The surface this nanobody covered was one face of a helix, plus the glycine-rich loop and the start of the strand that follow it, on a segment of a bacterial beta-ketoacyl-ACP reductase. All the structures and effects here were computed: each verdict came from a predicted complex, never from an assay.

Target sequence: MKMNGKVAIVTGGARGIGAAASKVLGQRGARVIVNYLNNKDAAETVVTEIKAFGGDAAAFQADVRDDVVCGR

Starting nanobody: EVQLVESGGGLVQPGGSLRLSCAASGGTISNSVMGWFRQAPGKEREFVAAIDISKGSTAYADSVKGRFTISADNSKNTAYLQMNSLKPEDTAVYYCAKRRPFGQLDWGQGTLVTVSS

Folding the sequences together gives this model.
């Protein structure tokens, strides 16, 4: 399935299943927002891998205990 | 357009080390994401390592973590892959890639690494 420029926000996207999901979405053409709370380095690692395949991604810090920030 | 030329491949014994180089011309690698990929005979191309040069962040495939290190030298317009503790399953043609702004990659021609057993 192609995502062709759609924005995907993956909460917990820097670790575990979230990291795998972020990478798959990026490989399918999504612009991936990798959400993290405390581990910026893990999020930037995922972003770097997505970009290496030619995808688009950014890390985004958000405290899930507050209101969730979503964008398109 | 950016031209990428890999070098440093060769024949090495298990447990040995090699350093691959990816020299760029026709454009700078600064502010770029550079990657290394490999393809063994009869297998699909797989991701090995990447570096976002402006941020200094890196990523590695699980199969190479702790053994391979990606780096870059902006003054030489060159990315590197240091490969330590090489295993026969690391045998492949290694390709360097540079990210382009709109989701395409510039690719090198590849350099062969053979780890004999």
């Amino acid at each position: 399935m192609k995502m062709n420029g759609k924005v995907a926000i993956v909460t917990g996207g820097a670790r575990g299943i979230g990291a795998a999901a972020s990478k798959v979405l990026g490989q399918r053409g999504a612009r991936v927002i990798v959400n993290y709370l405390n581990n910026k380095d893990a999020a930037e690692t995922v972003v770097t891998e997505i970009k290496a395949f030619g995808g688009d991604a950014a890390a985004f810090q958000a405290d899930v205990r507050d209101d969730v920030v979503c964008g398109r | 357009e950016v031209q990428l030329v890999e070098s440093g491949g060769g024949l090495v014994q298990p447990g040995g080390s090699l350093r691959l180089s990816c020299a760029a011309s026709g454009g700078t690698i600064s502010n770029s994401v550079m990657g290394w990929f490999r393809q063994a005979p009869g297998k699909e191309r797989e991701f090995v390592a990447a570096i976002d040069i402006s941020k200094g962040s890196t990523a590695y495939a699980d199969s190479v973590k702790g053994r391979f290190t990606i780096s870059a030298d902006n003054s030489k317009n060159t990315a590197y892959l240091q490969m330590n503790s090489l295993k026969p399953e690391d045998t492949a043609v290694y390709y360097c890639a540079k990210r382009r702004p709109f989701g395409q990659l510039d690719w090198g021609q590849g350099t062969l690494v053979t780890v004999s057993s």

Numbering runs sequentially along each chain, not by an antibody scheme. At the start, the binder's CDR2 lay along the target helix at E44, T45, T48 and E49, while V33 in CDR1 touched target K51 and A52. Framework residues F37 and F47 met target F53, and CDR3 reached target G54, G55 and D56. Each variant was built on the current lead and compared with it.

V33I, in CDR1, was predicted to be neutral for binding. Isoleucine adds a methylene to valine and rested against the same target residues, K51 and A52, so the site appeared to accept the bulk without rewarding it. Binder R99 also lost its salt bridge to target D56, at no evident net cost.

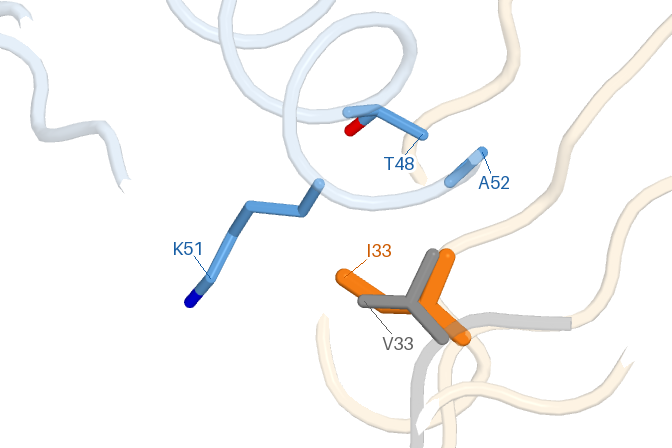
V33I beside target T48, K51 and A52, with the old side chain gray, the new one orange and target residues blue. Each close-up shows one of several predicted models, with close polar atoms joined by dashes; the text goes by what most predictions agree on, which may be fewer bonds.

According to the structural model, S57N/T58Q/R99P left binding about the same. In CDR2, N57 still leaned on target E44, and Q58 kept the backbone hydrogen bond to target T45, which needs no particular side chain. In CDR3, arginine had contacted target K51, hydrogen-bonded to the G55 backbone and paired with D56, whereas proline only grazed K51 and G54. The contacts did not explain why that loss was tolerated.

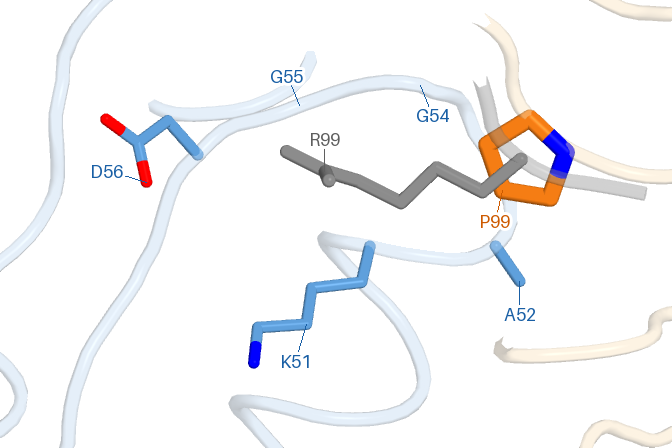
R99P near target K51, G54, G55 and D56.

Versus the current lead, still the starting design, V33I/I53L/P101S was predicted to be the stronger binder. I33 kept its contacts with target K51 and A52, binder position 53 in CDR2 had no stable contact either way, and S101 in CDR3 only brushed target G54. The notable change was next door, where binder F102 settled against target R31, G55 and D56. Removing a proline may have freed the loop to place that ring, although P101S was not tested alone. This became the current lead.

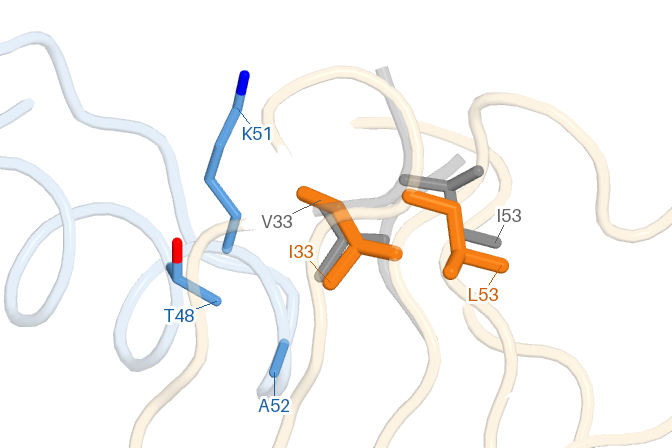
V33I and I53L, shown with target T48, K51 and A52.

Following I51L/R99Y, the nanobody was expected to bind much less tightly. Binder position 51, in CDR2, made only glancing contact with target T48 as either isomer. Tyrosine at 99 lay against target K51 and G54, but lacked arginine's hydrogen bonds to the K51 and G55 backbone and its salt bridge to D56. Those losses may have mattered in this lead, though the earlier proline variant had managed without them and I51L could have contributed.

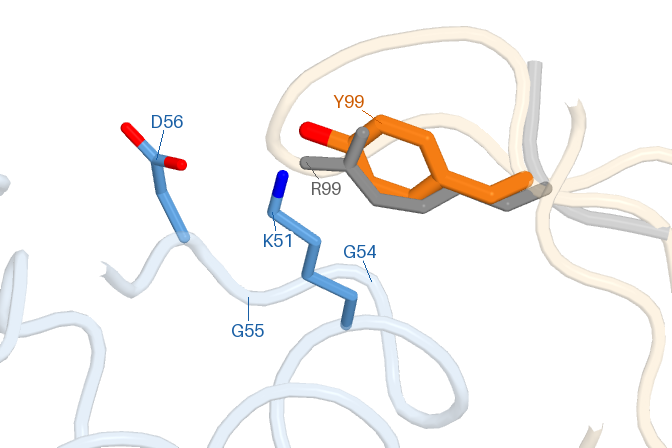
R99Y with target K51, G54, G55 and D56.

A50G/S57V, both in CDR2, was predicted to be favorable for binding. Serine 57 had hardly reached target E44 and T48 in this lead, whereas valine sat against E44, plausibly using the nonpolar stem of the glutamate. Position 50 stayed at the fringe of target T48 and A52, and binder T58 lost its backbone hydrogen bond to T45. Better packing at 57 was one possible explanation, but the credit belonged to the pair, which was carried into the current lead.

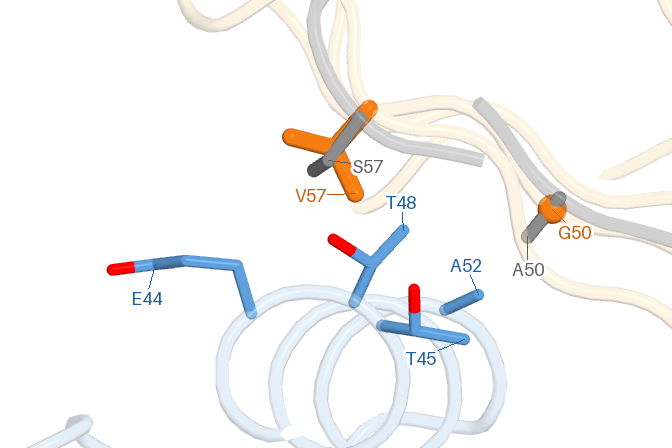
S57V and A50G near target E44, T45, T48 and A52.

In the structural model, I33V/R99Y/G103N decreased binding sharply. No reliable complex emerged, so only the old contacts could be read. The substitutions shortened the side chain facing target K51 and A52, removed R99's polar contacts, and replaced a CDR3 glycine whose backbone hydrogen-bonded to that of target G54. Since valine and isoleucine had been interchangeable earlier, the CDR3 changes were the likelier cause.

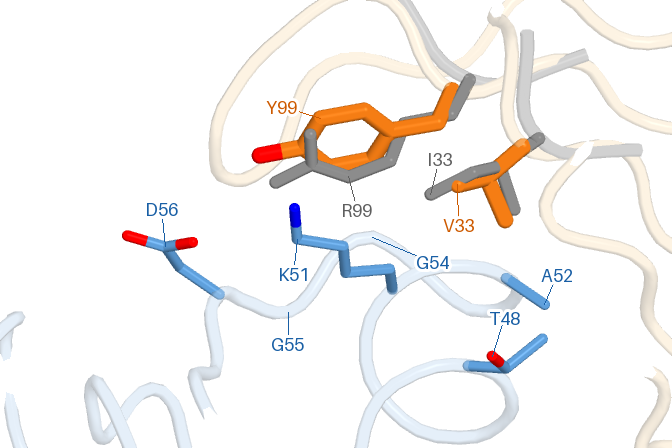
R99Y and I33V with target T48, K51, A52, G54, G55 and D56.

Against the current lead, K55R/R99S/L105P was predicted to be a far weaker binder, and it had no dependable docked structure. Binder K55 in CDR2 had formed a salt bridge with target E44, which arginine could in principle preserve. Serine at 99, however, was too short to span arginine's contacts, and proline replaced a CDR3 leucine that had rested on target F53 and G54. Their separate costs could not be resolved.

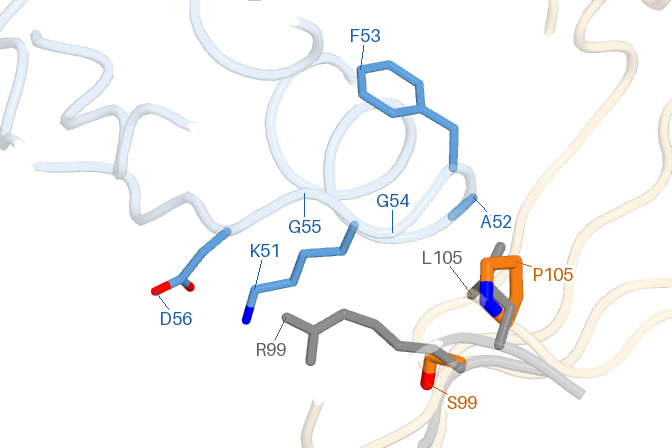
R99S and L105P beside target K51, A52, F53, G54, G55 and D56.

With M34W/D52N, the nanobody was expected to bind much less tightly, and its placement became uncertain. Binder M34 in CDR1 had only skimmed target A52, and binder D52 in CDR2 had only skimmed T48, so lost contacts offered little explanation. Position 34 usually points into a nanobody's core, where a tryptophan might have disturbed the support for the loops.

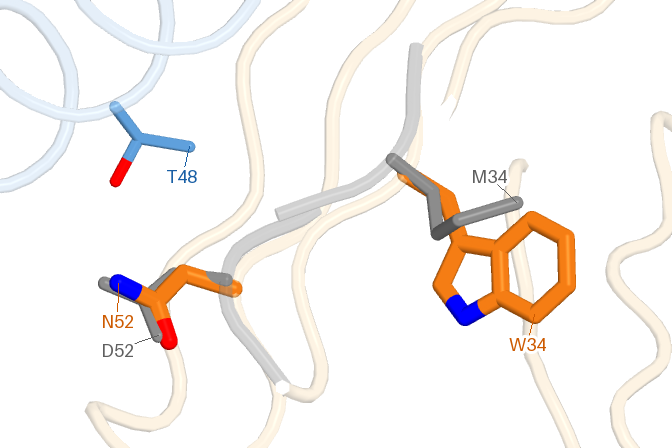
D52N and M34W near target T48, with the variant laid onto the earlier design's pose.

F102Y, in CDR3, came out neutral for predicted binding. The ring stayed on target R31, G55 and D56, and tyrosine, with its added hydroxyl, hydrogen-bonded to the backbone of G5 and G29. Such bonds often do little more than repay the cost of removing water from the polar groups, which may be why phenylalanine did as well. The current lead kept F102.

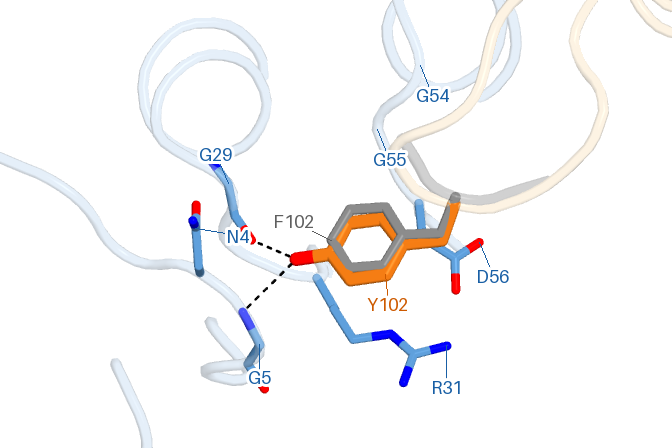
F102Y among target G5, G29, R31, G55 and D56.

According to the model, A59T/R99Q greatly decreased binding, leaving no trustworthy arrangement of the chains. Binder A59 in CDR2 had nestled against target T45, T48 and E49, where a branched threonine might have been crowded. Glutamine at 99 could still donate hydrogen bonds but lacked arginine's reach and charge. Either substitution, or both, could have been responsible.

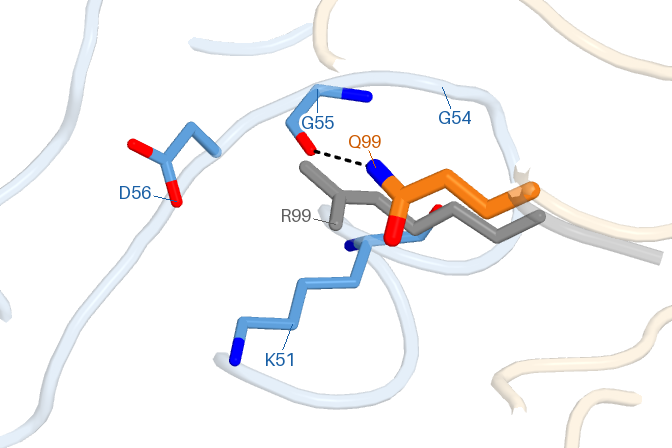
R99Q with target K51, G54, G55 and D56.

Compared with the current lead, S101G was predicted to be an equally good binder. Serine and glycine alike made only marginal contact with target G54, suggesting that the serine hydroxyl contributed little to this CDR3 position. Serine stayed.

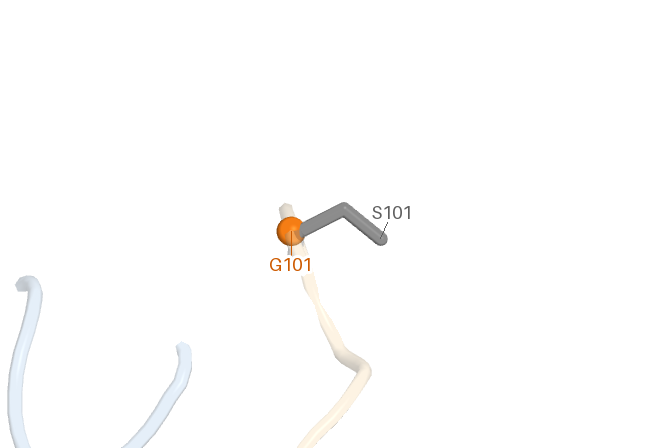
S101G, with no target residue close enough to be drawn.

Following K55R/L105P, the nanobody was expected to bind far less tightly, and no convincing complex formed. R99 was intact this time, so this pair sufficed for a large loss. Arginine kept the charge that had paired with target E44, whereas proline both removed leucine's reach toward target F53 and G54 and constrained the backbone. That made L105P the more natural suspect, without clearing K55R.

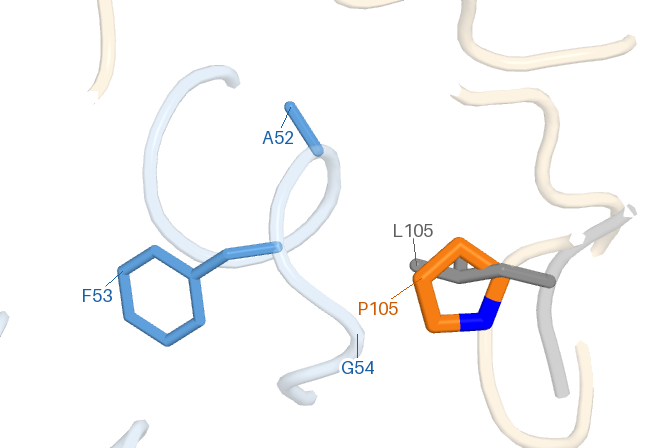
L105P beside target A52, F53 and G54.

R99I/F102I/L105N was predicted to be strongly unfavorable for binding, with no well-defined binding position. Together these CDR3 substitutions removed the arginine that bonded to the target backbone, took the flat ring off target R31, G55 and D56, and made the leucine beside target F53 polar. The loop probably lost too much of its grip at once.

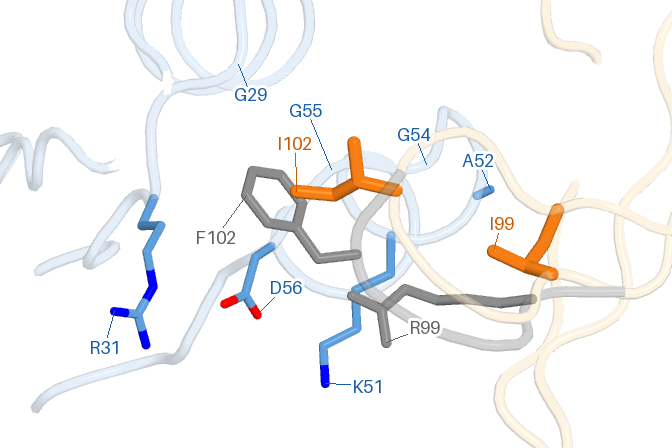
F102I and R99I with target G29, R31, K51, A52, G54, G55 and D56.

According to the structural model, G103F increased binding to the target. Glycine had offered only its backbone hydrogen bond to target G54. Phenylalanine kept that bond and added a ring against target M1, G29, F53, G54 and G55. Glycines leave their backbone exposed for a flat ring to lie on, and methionine and phenylalanine are good nonpolar partners, so the added packing was the likely source of the gain. This single substitution joined the current lead.

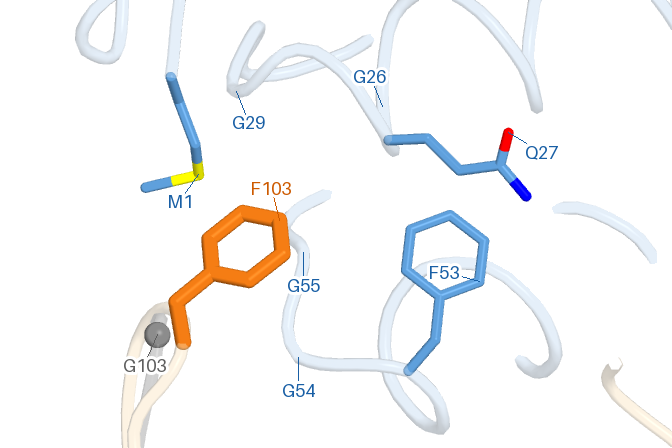
G103F among target M1, G29, F53, G54 and G55.

Versus that lead, R99G/F102W/F103L was predicted to be a much weaker binder, and the model could not place it with confidence. Glycine erased the side chain that had bonded to the backbone of target K51 and G55, tryptophan enlarged the ring by target R31, and leucine replaced the ring by target M1 and F53. Crowding, lost contacts or a looser CDR3 could each have played a part.

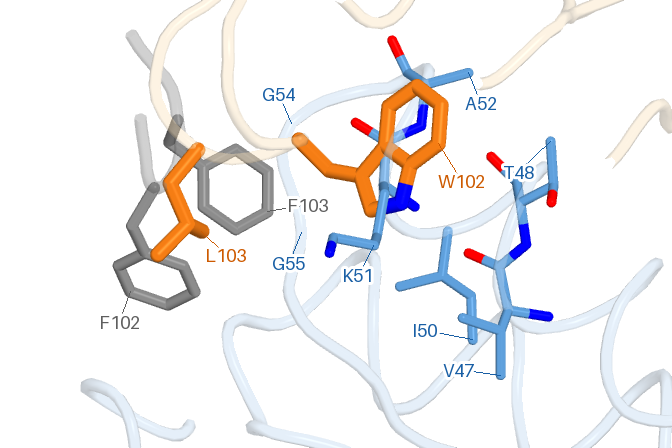
F102W and F103L near target K51, A52, G54 and G55, with the variant laid onto the earlier design's pose.

After I33V/L105P, the nanobody was expected to bind much less tightly. V33 still met target K51 and A52, but P105 scarcely reached target F53 and G54. Binder F103 also lost target M1, and binder A59 lost E49. Given the earlier neutral exchange at 33 and the large losses in the other L105P variants, the proline was the likeliest cause.

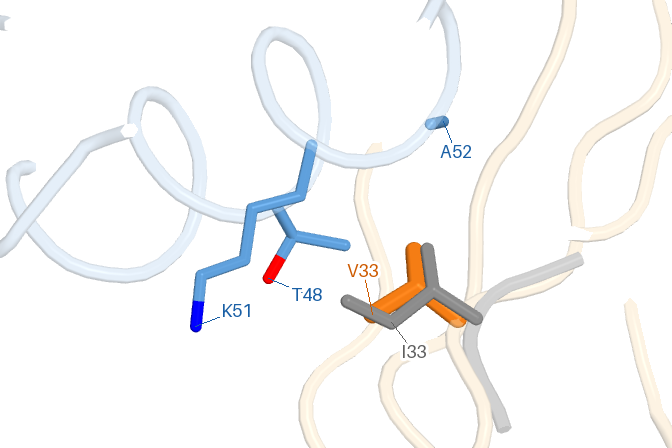
I33V beside target T48, K51 and A52.

The best design overall carried V33I/A50G/I53L/S57V/P101S/G103F. It had a confidently modelled interface and was predicted to bind far better than the start.

Final nanobody: EVQLVESGGGLVQPGGSLRLSCAASGGTISNSIMGWFRQAPGKEREFVAGIDLSKGVTAYADSVKGRFTISADNSKNTAYLQMNSLKPEDTAVYYCAKRRSFFQLDWGQGTLVTVSS

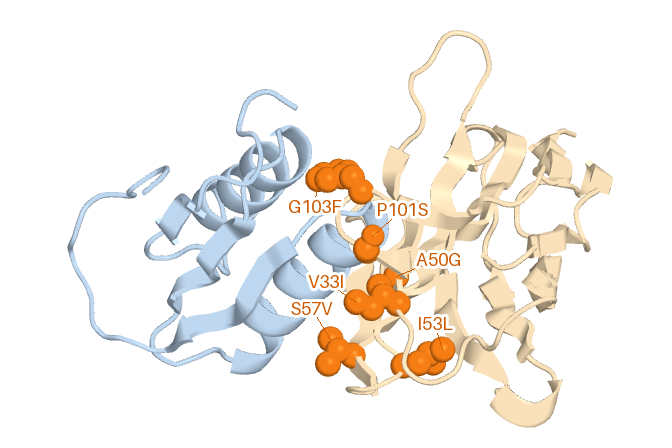
The whole final complex, with the target pale blue, the binder pale orange and side chains that differ from the start as orange spheres.

For this target, the predictions favored a CDR3 that covered the glycine-rich surface with aromatic rings: phenylalanine at 103 against target M1, G29 and F53 to G55, and phenylalanine or tyrosine at 102 against R31, G55 and D56. They also favored keeping leucine at 105 which, like framework F37, met target F53. Arginine was the safest choice at 99, where it bonded to the backbone of target K51 and G55, though its salt bridge to D56 was absent from the best design. Along the helix, the favored binder had valine or isoleucine at 33 for target K51 and A52, a small alanine at 59, and K55 and V57 on target E44, with V57 introduced alongside G50. Position 101 accepted serine or glycine.

The main things to avoid were proline at 105 and replacing R99 once F102 had engaged the target, followed by the M34W/D52N and A59T/R99Q combinations. All of those warnings came from variants with several substitutions, so they were less certain for any one residue than the predicted gain from G103F.